Scientist: The target is a DUF3219 family protein from Bacillales.

Target sequence: MDQTIIINDMEINAFNVQVGSTRKNGVTRITLSFDFEVTHAAYHDVTTLLYKNDFRVKVPEKNLEFPAAISSYSTSVVNLYEPGAVGNFNLELTEKE

Starting minibinder: MSPEMMKEFERQKNILIEELKKTGLTIGEVHGIMHDIMYELFKDHLDGEVFLTIKATDFEPNN

The predicted pose of the binder on its target:
């Protein structure tokens, strides 16, 4: 089931969205895991955004907004410089202070 | 692969991981570099069947 996730100001149409929590040093942190497709046209903007490790994440359908960093970043290895190519991305973001 | 070769492979792998940690690059930047290297080396043989995953815990010394 697809949901919109907003990372900084980029809207992502995500699927397989899983919201959870983790505990580190006695502090409970939100985790967010999801899949999304990245087209040739979007490739540069998405990867440039994800070079950062400090994000403002919004999940409007769940009324969630939190600062986060990447805890897992997975992609298919394809040539996204070819028109028509589609990459499959998975991100796991963990709430930071 | 012999046990001796597996030990040497592991040692060389750990050296490279430690050098990556010293760069101060983010997970996203490391992923991008490694993706480009994999594509450059294997481009005609990578047709979406291979995934590259970088986890934050892989960069901690005691994980």
């Amino acid at each position: 089931m697809d949901q919109t996730i907003i990372i900084n100001d980029m809207e992502i149409n995500a699927f397989n969205v899983q919201v959870g929590s983790t505990r580190k040093n006695g502090v409970t942190r939100i985790t967010l895991s999801f899949d999304f497709e990245v087209t040739h046209a979007a490739y540069h903007d998405v990867t440039t955004l994800l070079y950062k490790n400090d994000f403002r994440v919004k999940v409007p359908e769940k009324n969630l907004e939190f600062p986060a960093a990447i805890s897992s970043y997975s992609t298919s290895v394809v040539n996204l410089y070819e028109p028509g190519a589609v990459g499959n991305f998975n991100l796991e973001l963990t709430e930071k202070e | 692969m012999s046990p001796e070769m597996m030990k040497e492979f592991e040692r060389q792998k750990n050296i490279l991981i430690e050098e990556l940690k010293k760069t101060g690059l983010t997970i996203g930047e490391v992923h991008g570099i490694m993706h480009d290297i994999m594509y450059e080396l294997f481009k005609d043989h990578l047709d979406g069947e291979v995934f590259l995953t970088i986890k934050a815990t892989d960069f901690e010394p005691n994980n």

All structures and effects on binding discussed here are computed, not measured.

What does V30K do? The binder's V30, in helix 2, has no steady contact with the target.

Colleague: It scores level with the starting design, which remains our reference, the best design so far. K30 makes no lasting contact either. Elsewhere, binder T26, Y39 and V50 pick up packing against target Y51, V78 and V77, respectively, with no net benefit.

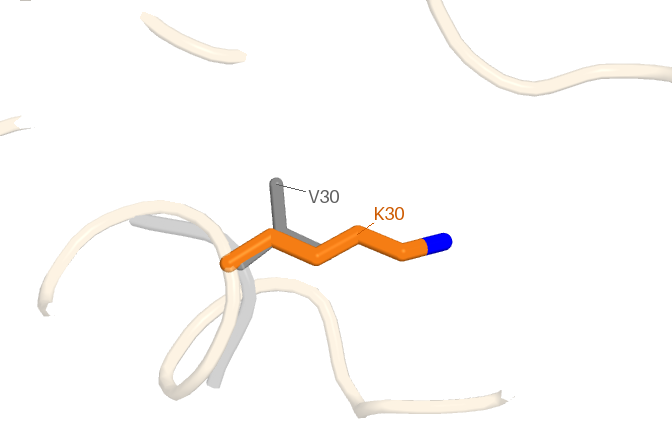
V30K, with the old side chain in gray and the new in orange; target residues, blue in close-ups, are too distant to appear here. The close-ups each come from a single predicted structure, whose polar contacts are dashed; the description keeps to bonds found in a majority of the models.

Scientist: Next door, binder E29 rests against target Y51. What about E29D?

Colleague: That is a predicted loss, and the variant has no reliable placement on the target. Aspartate keeps the charge but is one carbon shorter, so it may not reach the tyrosine ring.

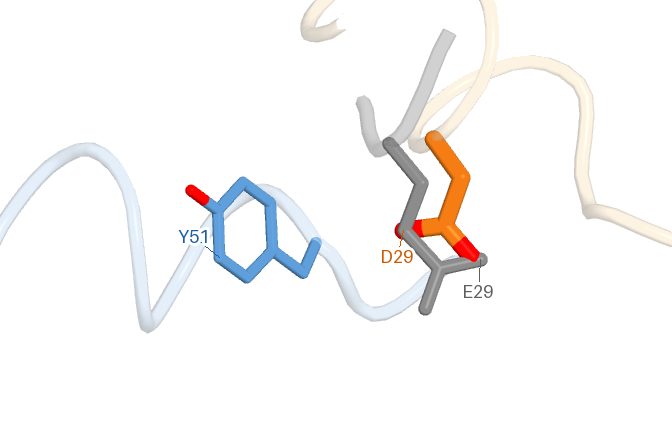
E29D beside target Y51, overlaid on the reference pose.

Scientist: I27H/Y39F changes two helix 2 residues. I27 touches target I70, while Y39 packs against target N79 and hydrogen-bonds to it.

Colleague: The pair scores below the reference, and its binding arrangement is uncertain. Histidine brings polarity to a hydrophobic contact, and phenylalanine lacks tyrosine's hydrogen-bonding hydroxyl. Either swap could be responsible.

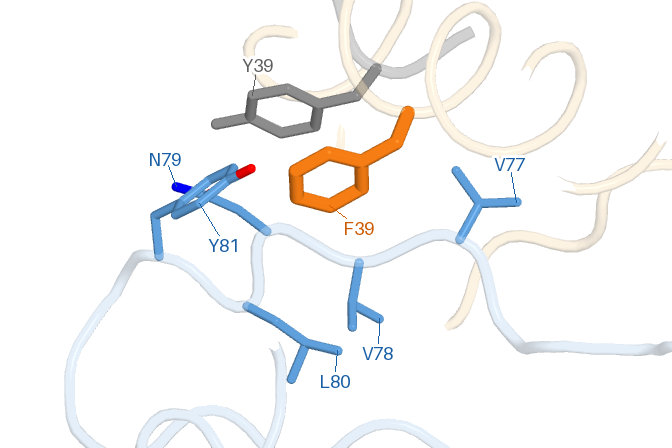
Y39F overlaid on the reference pose, near target V77, V78, N79, L80 and Y81.

Scientist: And E29M/V50A? Besides the E29 contact with target Y51, this involves V50 in the binder's strand, whose backbone hydrogen-bonds to that of target V77.

Colleague: A predicted loss, with no dependable pose. Alanine can still make backbone bonds but favors strands less than valine does, and methionine removes the charge at 29. Their effects can't be separated.

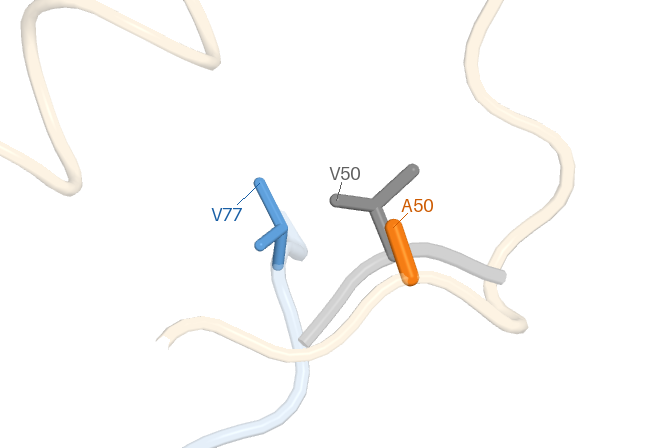
V50A beside target V77.

Scientist: V50L/F51Q pairs another swap at 50 with one at the next strand residue, F51, which lies against target T75, S76 and N88.

Colleague: It falls below the reference and can't be placed with confidence. Losing the flat aromatic surface over the target's strand may hurt, as may trading valine for a residue less suited to strands.

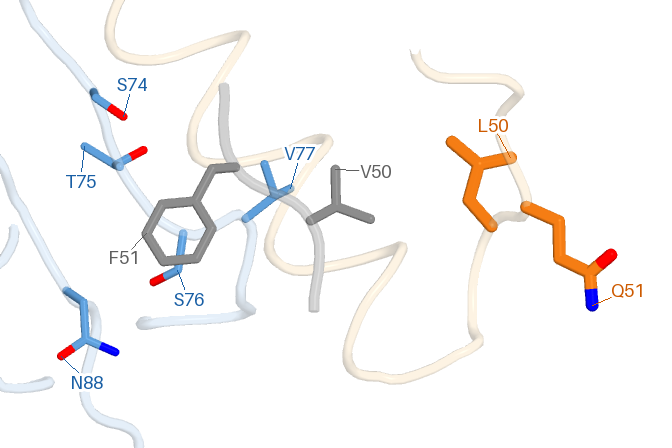
V50L/F51Q overlaid on the reference pose, with target S74 through V77 and N88.

Scientist: What about D47S/I54K? The binder's loop residue D47 has no stable target contact, and I54 pairs backbone to backbone with target Y73.

Colleague: The prediction is a loss, without a trustworthy view of the new contacts. A flexible, charged lysine could unsettle a hydrophobic strand position, though D47S may contribute.

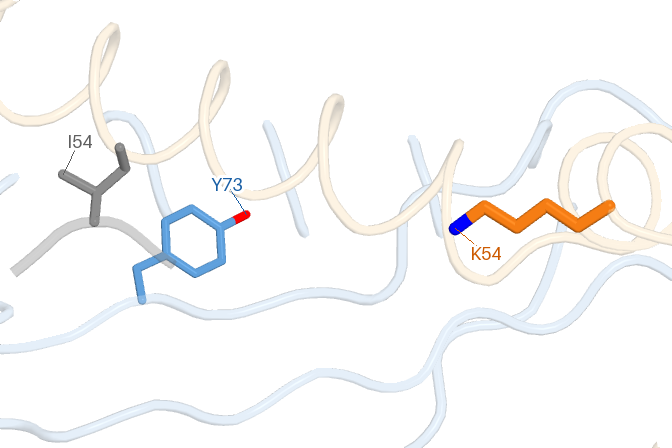
I54K near target Y73, overlaid on the reference pose.

Scientist: V50L/T53P alters the partner of target V77 along with binder T53, which touches target S74 and hydrogen-bonds to it.

Colleague: This scores below the reference, and the pose is unresolved. Proline removes threonine's hydroxyl and the backbone NH, and tends to distort strands. That is a plausible cause, but V50L is never tested alone.

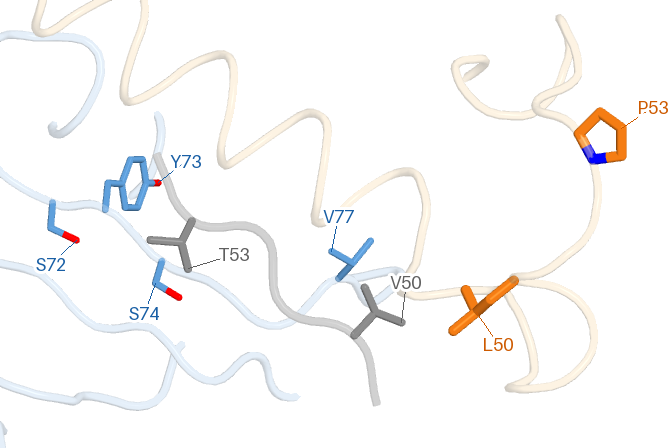
V50L/T53P overlaid on the reference pose, with target S72, Y73, S74 and V77.

Scientist: Just past the binder's strand, A56 nestles against target S71 and shares a backbone hydrogen bond with it. How does A56Q fare?

Colleague: It brings a predicted loss, with no convincing docked arrangement. The close backbone approach may leave room only for a small side chain.

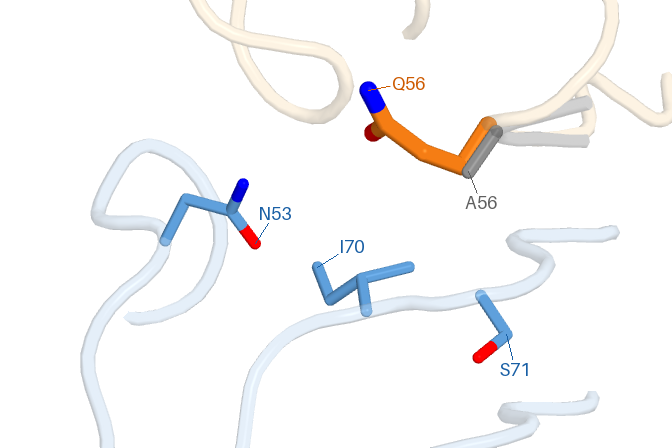
A56Q among target N53, I70 and S71.

Scientist: And L52W? Binder L52 sits mid-strand, bonded to the backbone of target T75.

Colleague: That lands below the reference, with its placement in doubt. Tryptophan offers the same backbone groups, so its bulk probably interferes with strand pairing or with the binder's own packing.

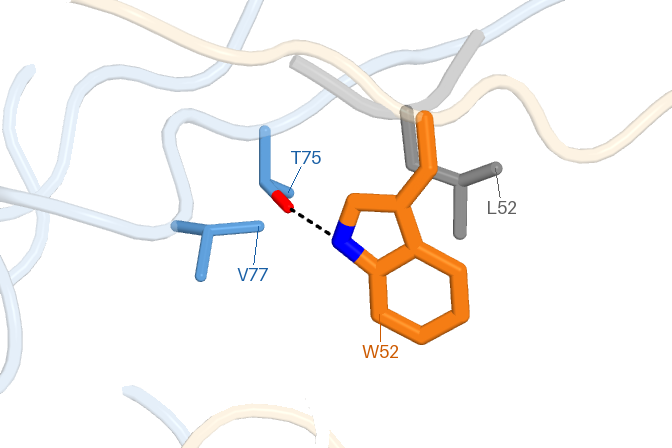
L52W near target T75 and V77.

Scientist: Y39L returns to the helix 2 tyrosine that touches and hydrogen-bonds to target N79. What happens?

Colleague: A predicted gain, and this variant becomes the reference. L39 gives up the hydrogen bond but packs against target V77, V78 and N79. A branched aliphatic side chain seems to suit the two valines of this loop better than tyrosine does.

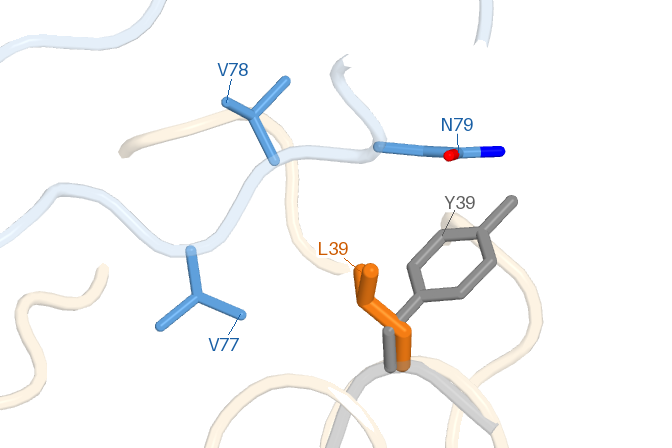
Y39L with target V77, V78 and N79.

Scientist: With L39 in place, what does G48E/L52Q do? Binder G48, in a loop, only grazes target S76 and V77, and L52 pairs with target T75.

Colleague: It scores far below the reference and yields no reliable pose. The loop may need glycine's flexibility, or position 52 may need a medium-sized hydrophobic residue, which would also fit L52W.

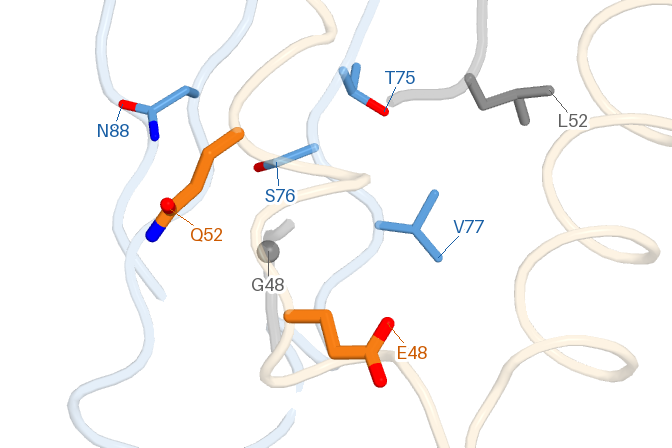
G48E/L52Q overlaid on the reference pose, with target T75, S76, V77 and N88.

Scientist: Then L46P/A56Q? The binder's loop residue L46 leans on target V77, and A56 is the partner of target S71.

Colleague: A large predicted loss, with the new contacts uncertain. A56Q was already unfavorable alone. Proline may also strain the loop, but the reference has changed, so its share is unclear.

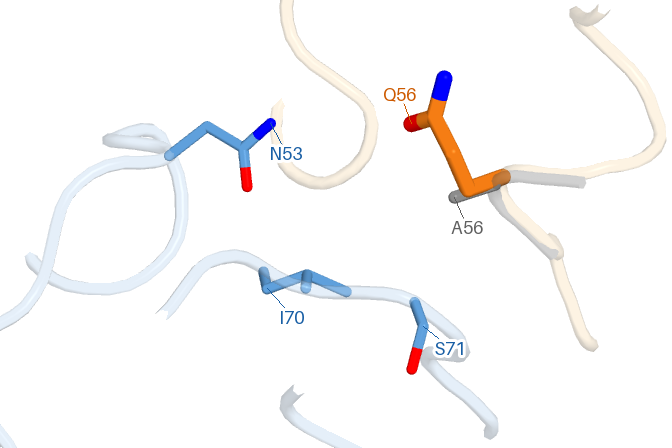
A56Q with target N53, I70 and S71.

Scientist: L20A/I54V shrinks two binder residues. L20, in helix 1, has no steady target contact, and I54 makes the backbone bond to target Y73.

Colleague: This variant scores far above the reference and replaces it, so both swaps join L39. V54 keeps the backbone bond, and A20 stays off the interface. Binder I27 now also reaches target Y73, and binder K55 meets target S72. Smaller side chains may let the helix and strand settle more comfortably, but neither swap can take the credit alone.

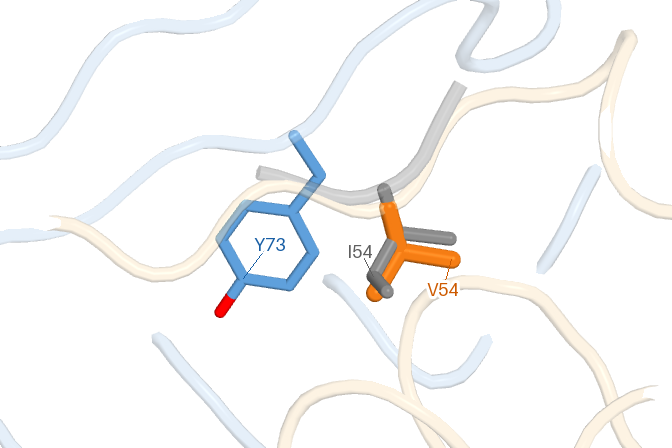
I54V beside target Y73.

Scientist: What about I27Y/G28E in helix 2? I27 contacts target I70 and Y73, while G28 just brushes target L50, Y51 and Y73.

Colleague: The predicted loss is large. Y27 hardly reaches target N53 and I70, while E28 presses against target L50, Y51 and I70. Binder T26 loses its hydrogen bond to the backbone of target Y51, and K55 leaves target S72. Glutamate may wedge a charge into a hydrophobic patch, and tyrosine may fit poorly where isoleucine sat.

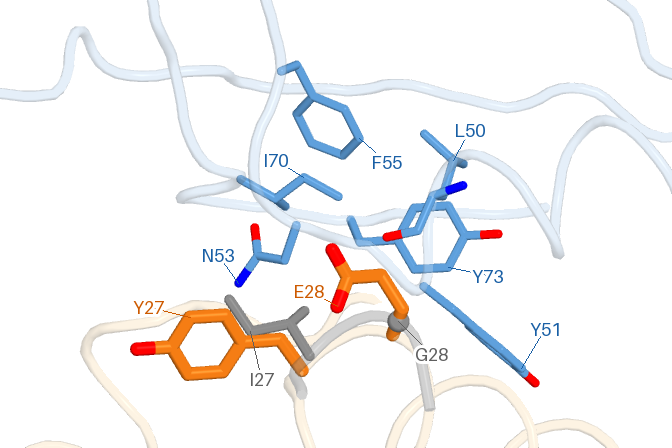
I27Y/G28E among target L50, Y51, N53, F55, I70 and Y73.

Scientist: In the current reference, binder L46 only skims target V77. Does L46V matter?

Colleague: The variant scores about the same, so L46 stays. V46 does pack against target V77, but the closer contact brings no clear predicted benefit.

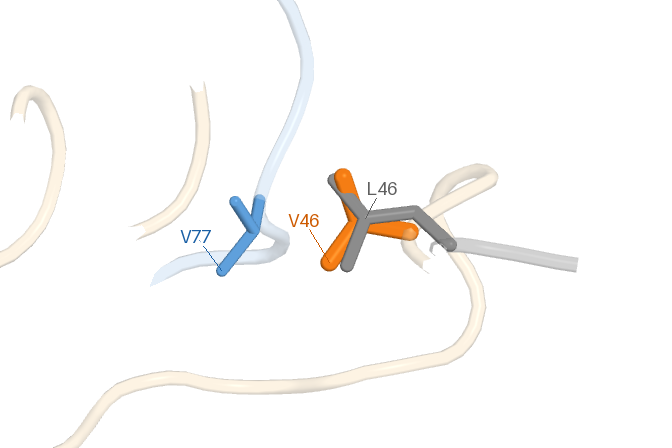
L46V beside target V77.

Scientist: And F51H, where the binder's phenylalanine now covers target T75 and S76?

Colleague: Essentially a tie, and the swap isn't kept. H51 covers the same two residues, suggesting that a smaller, more polar ring can do the job. Binder T26 gains packing with target Y51, while L39 loses touch with target V78.

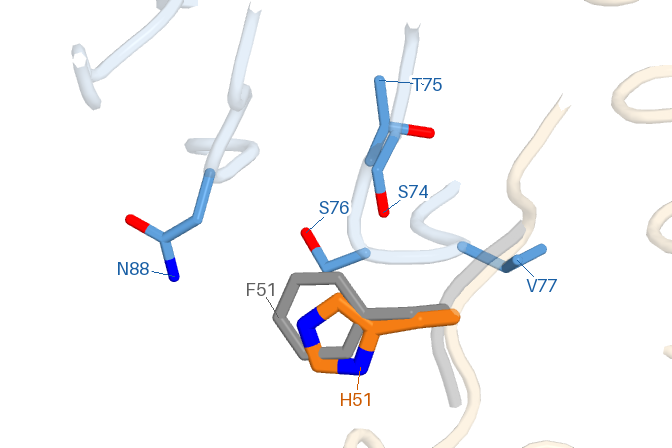
F51H with target S74 through V77 and N88.

Scientist: F51Y adds a hydroxyl to that same ring over target T75 and S76. How does it compare?

Colleague: There is no appreciable predicted change, and F51 remains. The tyrosine keeps both contacts, and binder L39 again slips off target V78. This small, polar stretch of the target appears to accept several kinds of flat ring.

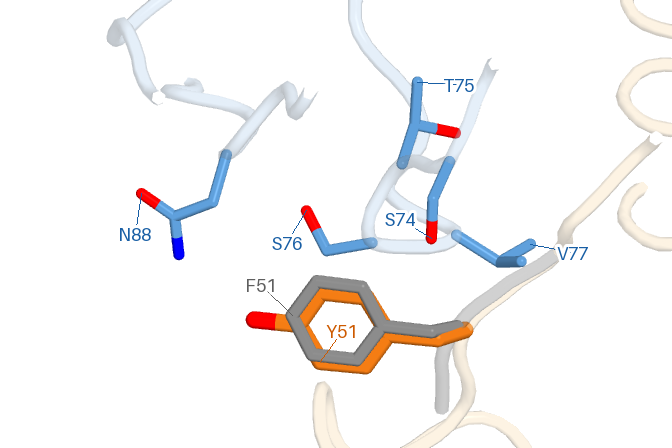
F51Y with target S74 through V77 and N88.

Scientist: V30K comes up again, now alongside A20, L39 and V54. Binder V30 still has no steady target contact.

Colleague: This time it gives a large predicted gain and becomes the reference. K30 itself stays out of steady contact. Binder F9, in helix 1, now touches target V77, while binder I27, M38 and K55 lose their packing with target Y73, V77 and S72, respectively. These contacts don't explain the gain. Since the same swap was neutral earlier, its effect seems to depend on the intervening swaps, perhaps through the binder's own packing.

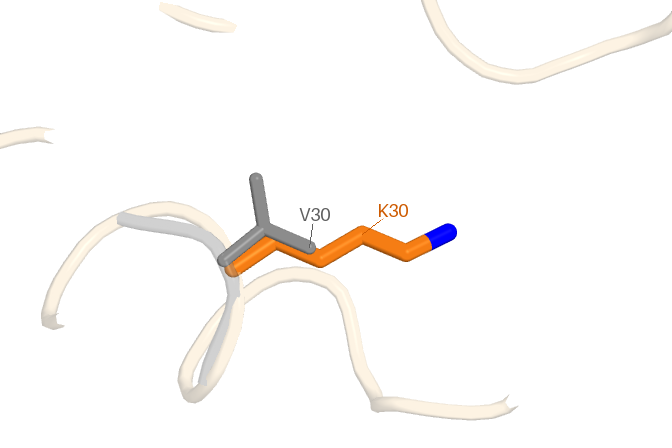
V30K, with no target residue near enough to be drawn.

Scientist: What does H31Y do? In helix 2, H31 lies against target Y73 and T75 and hydrogen-bonds to T75.

Colleague: It scores far below the reference, so H31 stays. Y31 keeps those contacts and even adds a hydrogen bond to the backbone of target T75, but binder H35 loses its bond to the backbone of target V78. The longer side chain may displace the helix, at a cost that one extra bond can't repay.

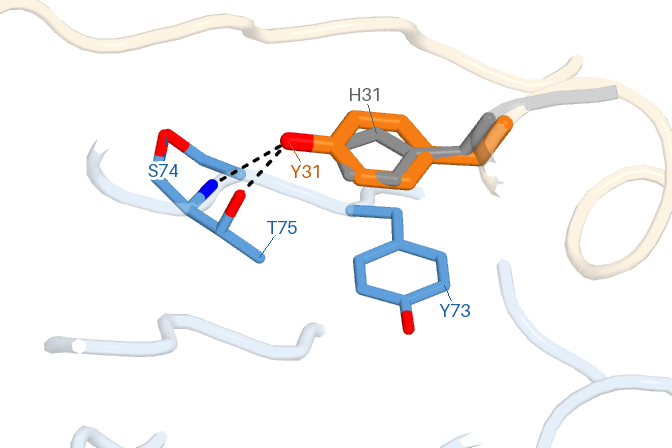
H31Y with target Y73, S74 and T75.

Scientist: Which design comes out best overall?

Colleague: The one carrying L20A/V30K/Y39L/I54V. It scores far above the start, and its interface is predicted with confidence.

Final sequence: MSPEMMKEFERQKNILIEEAKKTGLTIGEKHGIMHDIMLELFKDHLDGEVFLTVKATDFEPNN

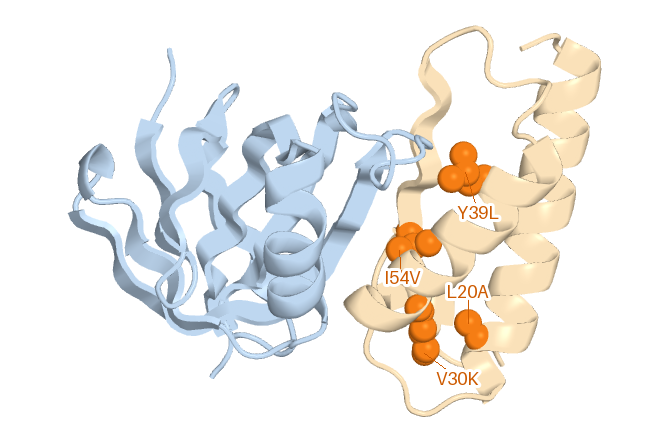
The whole final complex, with the target in pale blue, the binder in pale orange and the side chains that differ from the start as orange spheres.

Scientist: So what does this target want from a binder?

Colleague: The predictions favor a strand that pairs with the target's own, with binder V50, L52, V54 and A56 bonded to the backbones of target V77, T75, Y73 and S71. Modest hydrophobic side chains suit the first three positions, and alanine suits 56. Between them, T53 hydrogen-bonds to target S74, and a ring at 51, whether phenylalanine, histidine or tyrosine, covers target T75 and S76. Binder E49 adds a hydrogen bond to target N88.

Helix 2 supplies most of the rest. At one end, I27 meets target I70, while E29 and the preceding loop's T26 engage target Y51. In the middle, histidines at 31 and 35 hydrogen-bond to target T75 and the backbone of V78. Further along, leucine is favored at 39, against target V77 through N79. Away from the interface, A20 is favored in combination with V54, and K30 only once the other retained swaps are present.

The predictions argue against more bulk at binder positions 31, 52 and 56, and against shortening E29. Less certainly, because those swaps came in pairs, they also disfavor proline at 46 or 53, glutamate in place of G28 or G48, polar rings at 27, and long, flexible polar side chains at 51, 52 or 54.